# Fitting a minibinder to a papain-like amidase

The starting design is a 65-residue minibinder that lays its first helix across its target and runs a strand alongside one of the target's loops. That target is a permuted papain-like amidase of the YaeF/YiiX (C92) family, from Bacillaceae. Every structure and binding outcome here comes from computation, with no experimental measurement behind it.

Target sequence: MERHFNVWQENEWVKIKQITDLPFNRYDIYVNDELEATYYRGNSIYIYIGNRRKVNRITIIGFYHFNGVPMGWLEPYQFMTSRDQQERDFLPGDILVASDNVVEFFTGYVGHSAIVVDGTNVIEARGGTPTIQKDSIQQFLEKHPHHAQFRPKSLEMGKAAAAYAENYLRDYQEKVSNGEDKPLFSMKLTQSLEDPWEYIYCSKLVWLSYYYGANYKLENDYLWISPEDLYTNLKENDAFINVYQHEEVEFKVNT

Starting binder: SSTKEQLFNSIRKILYYAIPYDADVIIDNLGDQDIIDRLLEEFGGKIEYIVELVDGIDVYTFRKA

On the binder's first helix, S10, K13, I14 and Y17 face a surface that includes target residues V110, M187, Y222 and W224. Further along, binder Y21 and A23 rest against target F185, while the backbones of D24 and I26 pair with the target's backbone around M187. Binder D28 adds a salt bridge to target K188.

Each variant makes one substitution in the best design so far, called the reference. All target residues mentioned are numbered 100 or higher, so lower numbers always belong to the binder.

## The middle of the first helix and the first strand

The first substitution is Y17->I. The tyrosine lies against target V110, W224, S226 and P227, and forms a hydrogen bond with the V110 backbone. The change is predicted to impair binding, so the starting design remains the reference. The variant cannot be placed reliably on the target, leaving no new contacts to inspect. Plausibly, a short, branched isoleucine cannot fill the space that a flat aromatic ring reaches.

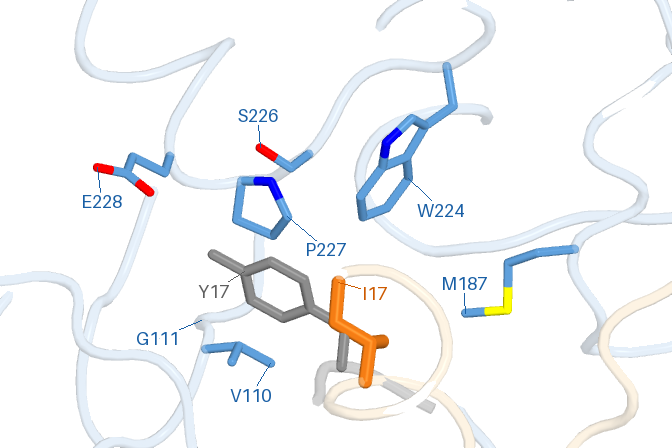
Y17->I near target V110, W224 and P227, with the old side chain in gray, the new one in orange and target residues in blue. Here and below, any dashes link polar atoms that lie close in one sampled model; the description keeps to bonds found in a majority of the models.

On the strand, I26->Y replaces a residue whose backbone hydrogen-bonds to target M187 and L189 and whose side chain touches K188 and Y199. Predicted affinity is lower, and I26 stays. Here too, the binder's placement is uncertain. Isoleucine suits an extended strand, and a larger ring may be hard to accommodate without disturbing the backbone pairing.

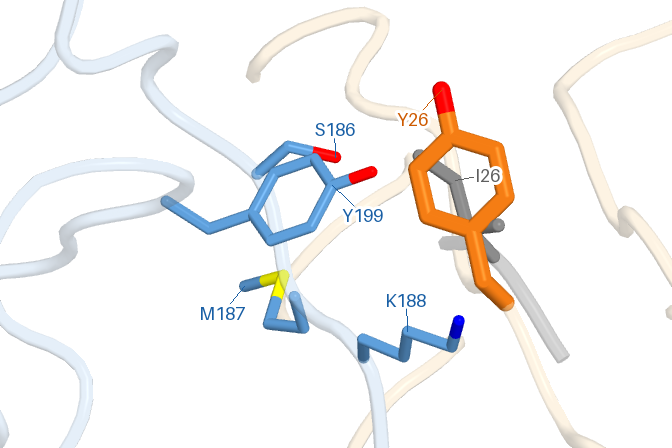
I26->Y beside target S186, M187, K188 and Y199.

## Along the face of the first helix

S10->E changes a serine that sits against target Y222 and hydrogen-bonds to its backbone. This is predicted to improve binding, and E10 is carried forward. The glutamate still touches Y222, but its hydrogen bond now goes to W224. A longer polar side chain probably offers better reach along this target loop.

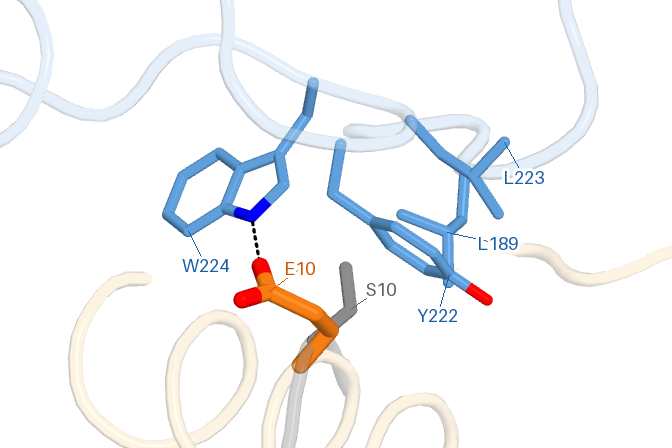
S10->E with target L189, Y222, L223 and W224.

Y17->F removes only the hydroxyl from a ring that, in the current reference, contacts target V110, W224 and P227. Predicted affinity is higher, and the reference now carries both E10 and F17.

Phenylalanine keeps those partners and adds target M187, Y201 and C202. Elsewhere, binder Y21 picks up target R126, while K13 loses its hold on W224 and D229, and A18 eases away from M187. Burying a hydroxyl is costly without a good hydrogen-bond partner, so the plain ring may settle more easily into this largely nonpolar pocket. Together with the isoleucine result, this suggests that ring shape matters as well as hydrophobicity.

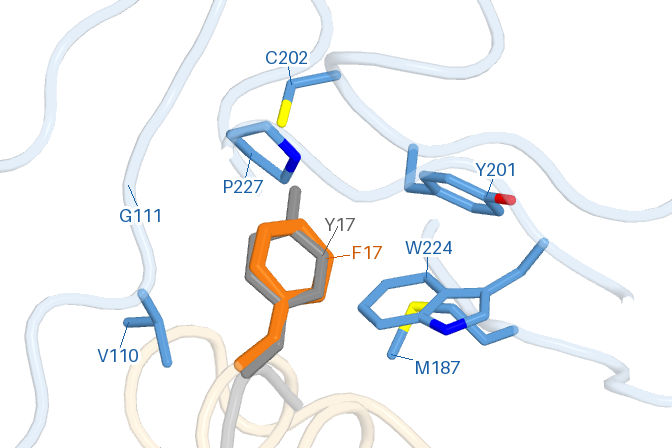
Y17->F among target V110, M187, Y201, C202, W224 and P227.

Next door, A18->I enlarges an alanine that only grazes target M187. The substitution is predicted to be damaging and is not kept. Isoleucine finds no consistent partner, binder Y16 and F43 both lose target F106, and the D28 backbone loses its hydrogen bond to T190. These scattered losses suggest that the added bulk shifts how the whole binder sits.

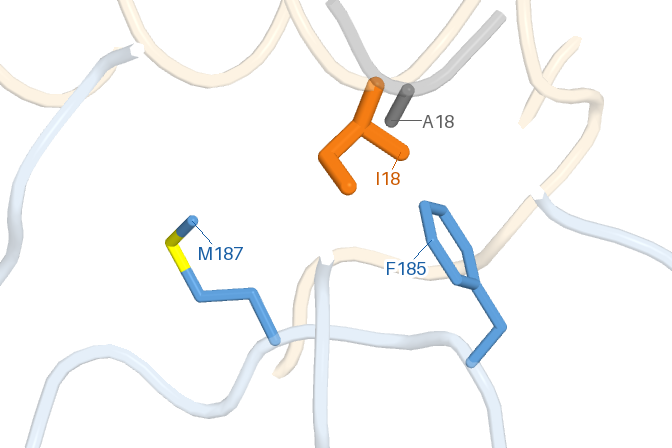
A18->I next to target F185 and M187.

## The loop between helix and strand

D24->H alters a loop residue that meets the target through a backbone-to-backbone hydrogen bond with M187. Histidine is predicted to be tolerated, with no clear gain, so the reference keeps D24. The M187 bond persists and the H24 backbone also bonds to target S186, while the backbone of D28 lets go of T190. Because the contacts at position 24 run through the main chain, the aspartate's charge appears dispensable.

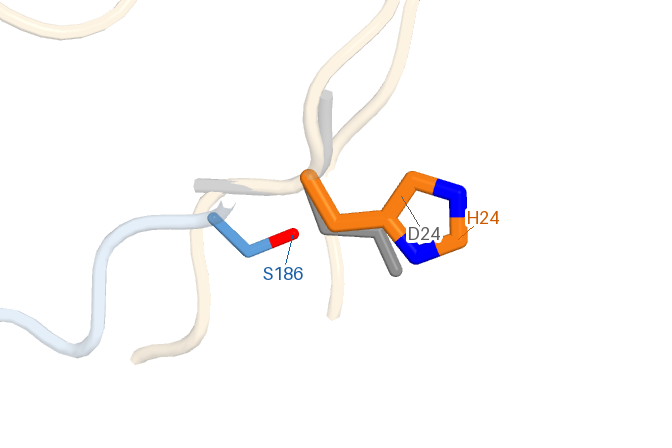
D24->H beside target S186.

D24->Y puts a different ring in place of the same aspartate, with its backbone bond to target M187. Predicted affinity is far lower, and D24 again stays. No dependable bound arrangement emerges, so contacts cannot explain the drop. Since histidine is accepted, tyrosine may simply be too long or too hydrophobic for this loop.

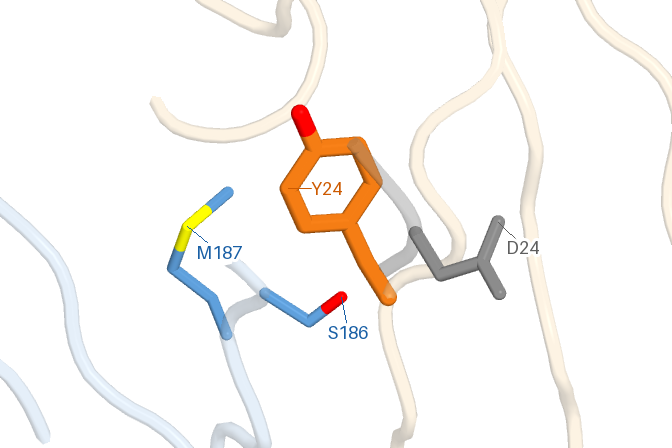
D24->Y, overlaid on the reference pose, with target S186 and M187.

## The helix and loop facing target W224 and F185

I14->A trims a helix side chain that lies against target M187, L189 and W224. The change is predicted to be advantageous, and A14 joins E10 and F17 in the reference.

Alanine still touches L189 and W224. Around it, binder K13 regains its salt bridge with target D229, V25 meets L189, and E10 trades a hydrogen bond to W224 for one to the L223 backbone. Binder F43 loses contact with target F106. A likely reading is that isoleucine crowds this spot, and a methyl group lets the neighboring residues settle more comfortably.

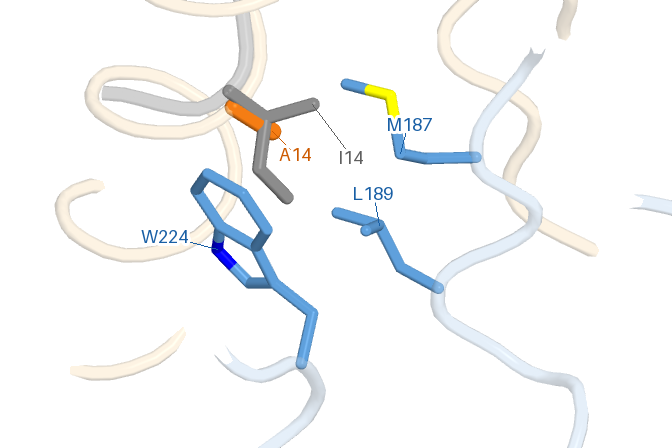
I14->A facing target M187, L189 and W224.

At the end of the helix, Y21->T replaces a tyrosine that contacts target V110 and F185 and hydrogen-bonds to the G111 backbone. Predicted affinity is about the same, and Y21 is retained. Threonine keeps only the F185 contact. The contacts do not explain why so little changes, though a small, partly polar residue may be easy to accommodate here.

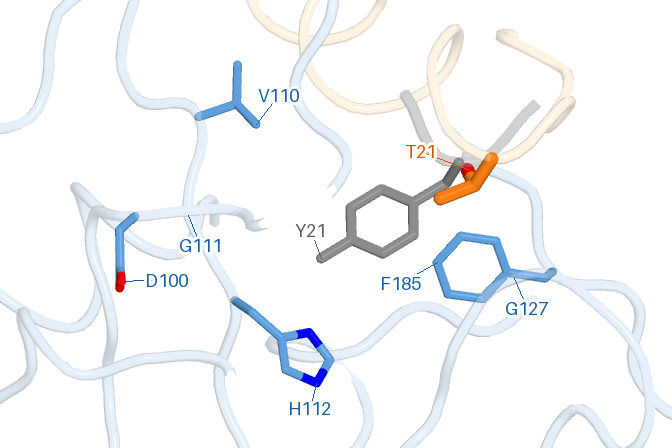
Y21->T near target V110, G111, G127 and F185.

K13->S shortens the lysine that lies along target W224 and forms the salt bridge with D229. Serine is predicted to be tolerated, leaving the reference as it is. It hydrogen-bonds to W224, and binder Y21 gains a contact with target G127. The salt bridge may be worth little overall, as is common when water competes for both charges.

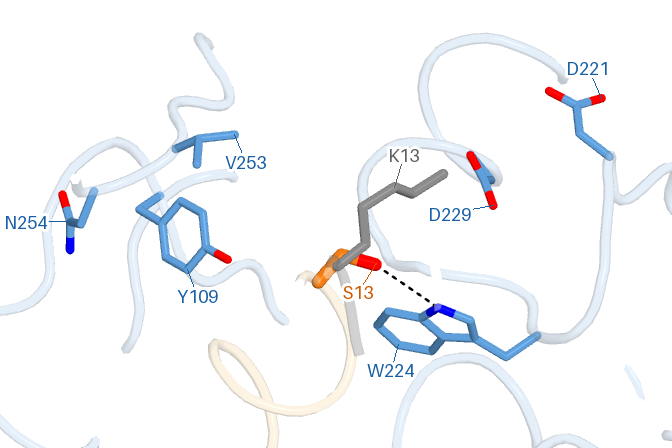
K13->S with target W224, D229 and V253.

In the loop after the helix, A23->W swaps a methyl group resting on target F185 for a bulky indole. This is predicted to impair binding severely, so alanine stays.

The tryptophan touches target F185, S186, M187 and Y201, and binder E10 and A14 also gain contacts. Meanwhile, Y21 loses target F185 and Y16 loses F106. The indole may displace Y21 or strain the loop, although the contacts alone do not account for so large a loss. Touching more of the target does not guarantee a better fit.

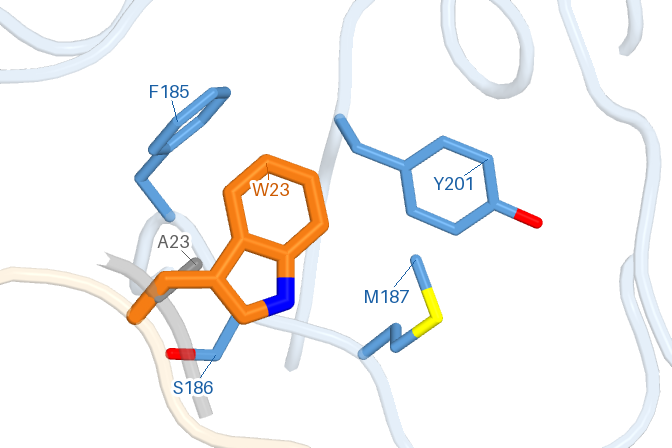
A23->W among target F185, S186, M187 and Y201.

Y21->I returns to the tyrosine that spans target V110 and F185 and bonds to the G111 backbone. Predicted affinity is much lower, and the reference is unchanged. Isoleucine touches only F185, just as threonine does, so contacts do not distinguish the two. Tyrosine and threonine both carry a hydroxyl, and the site may disfavor a purely nonpolar side chain.

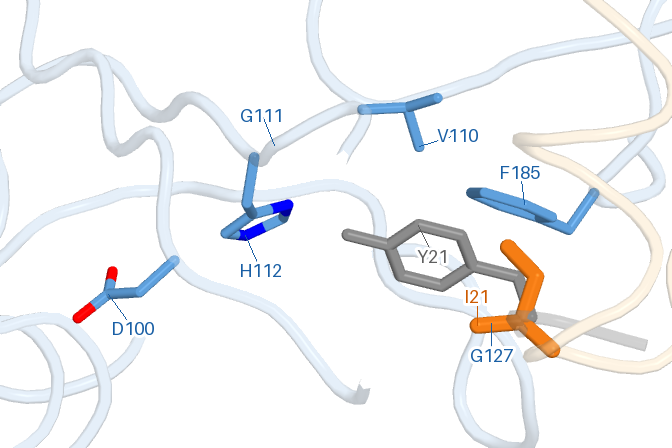
Y21->I near target D100, V110, G111, H112 and F185.

E10->Y replaces a glutamate that touches target Y222, hydrogen-bonds to the L223 backbone and uses its own backbone to bond with W224. The substitution is predicted to be damaging, and E10 remains. Tyrosine lies against Y222 and W224 but makes neither hydrogen bond, while binder Y21 gains target G127. Aromatic packing apparently does not repay the lost polar interactions.

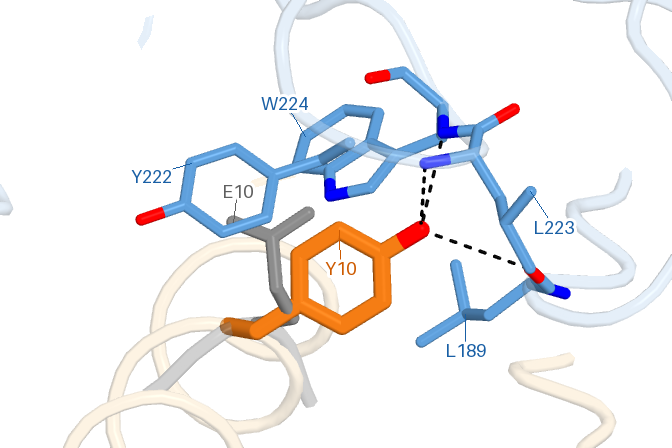
E10->Y beside target Y222, L223 and W224.

Y21->G removes altogether the side chain that reaches target V110, G111 and F185. It is predicted to impair binding, and tyrosine is kept. Glycine has no lasting contact with the target, and its neighbors rearrange: binder I19 meets F185, and D22 touches G127 and bonds to the G128 backbone. Binder Y16 also loses target F106. The new contacts seem insufficient to replace a side chain on F185, and glycine's flexibility may loosen the end of the helix.

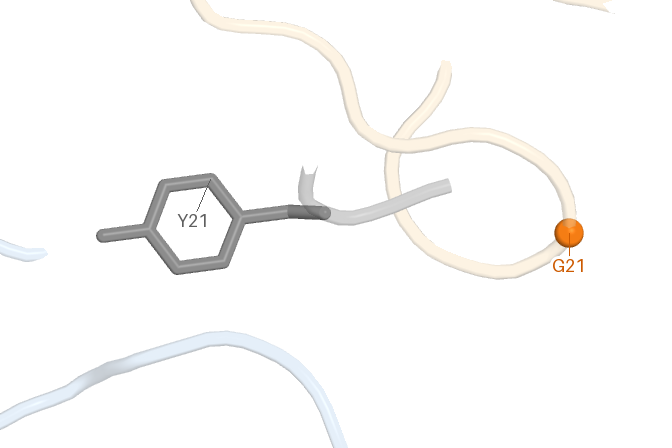
Y21->G, with the reference binder overlaid on the variant's pose.

K13->Q puts a neutral amide in place of the lysine that touches target W224 and pairs with D229. Predicted affinity is essentially unchanged, so K13 stays. Glutamine only brushes W224, and binder Y16 loses target F106. As with serine, the result suggests that the interface depends little on this salt bridge.

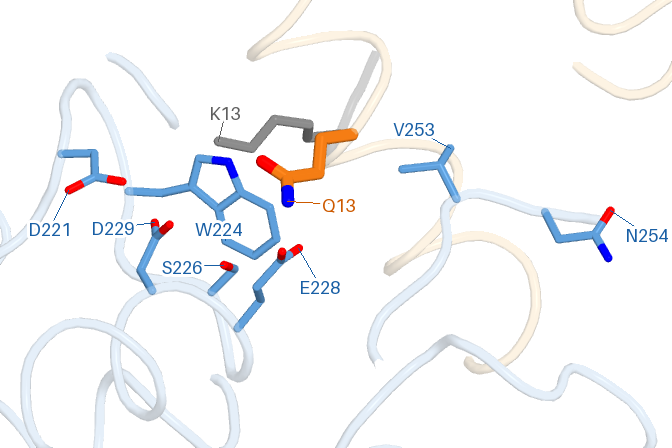
K13->Q near target W224, S226, E228 and D229.

## The interface as a whole

The best design combines S10->E, Y17->F and I14->A. Its predicted affinity is far higher than that of the starting design, and its interface is modelled with confidence.

Final binder: SSTKEQLFNEIRKALYFAIPYDADVIIDNLGDQDIIDRLLEEFGGKIEYIVELVDGIDVYTFRKA

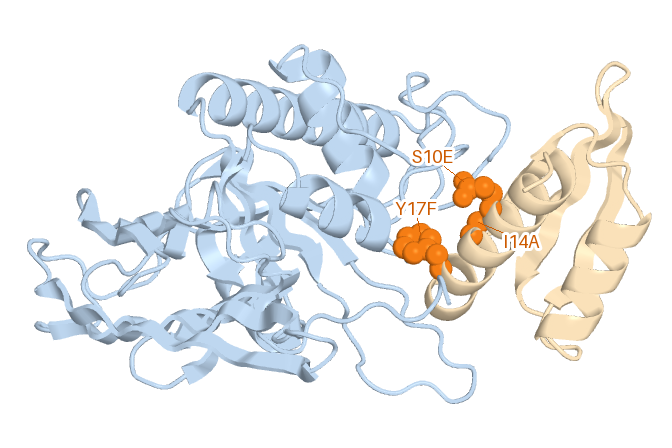
The final complex, with the target in pale blue, the binder in pale orange and the side chains that differ from the start as orange spheres.

On the binder's first helix, the predictions favor an aromatic ring without a hydroxyl at position 17, where phenylalanine sits among target V110, M187, Y201, C202, W224 and P227. They favor a small residue at 14, against L189 and W224, and a hydrogen-bonding glutamate at 10, beside the loop from Y222 to W224. Position 21 accepts tyrosine or threonine against target F185, and position 13 accommodates lysine, serine or glutamine about equally.

Beyond the helix, the favored design keeps a small alanine at 23 and preserves the backbone pairing of D24 and I26 with target M187 and L189. Aspartate or histidine serves at 24. Binder D28 also engages target K188 and T190, though no variant tests its contribution.

The predictions argue against adding bulk with isoleucine at 18, tryptophan at 23 or tyrosine at 10, 24 or 26. They also disfavor isoleucine at 17 and isoleucine or glycine at 21. Overall, they favor a well-seated ring, compact neighbors that leave it room, and an undisturbed strand alongside.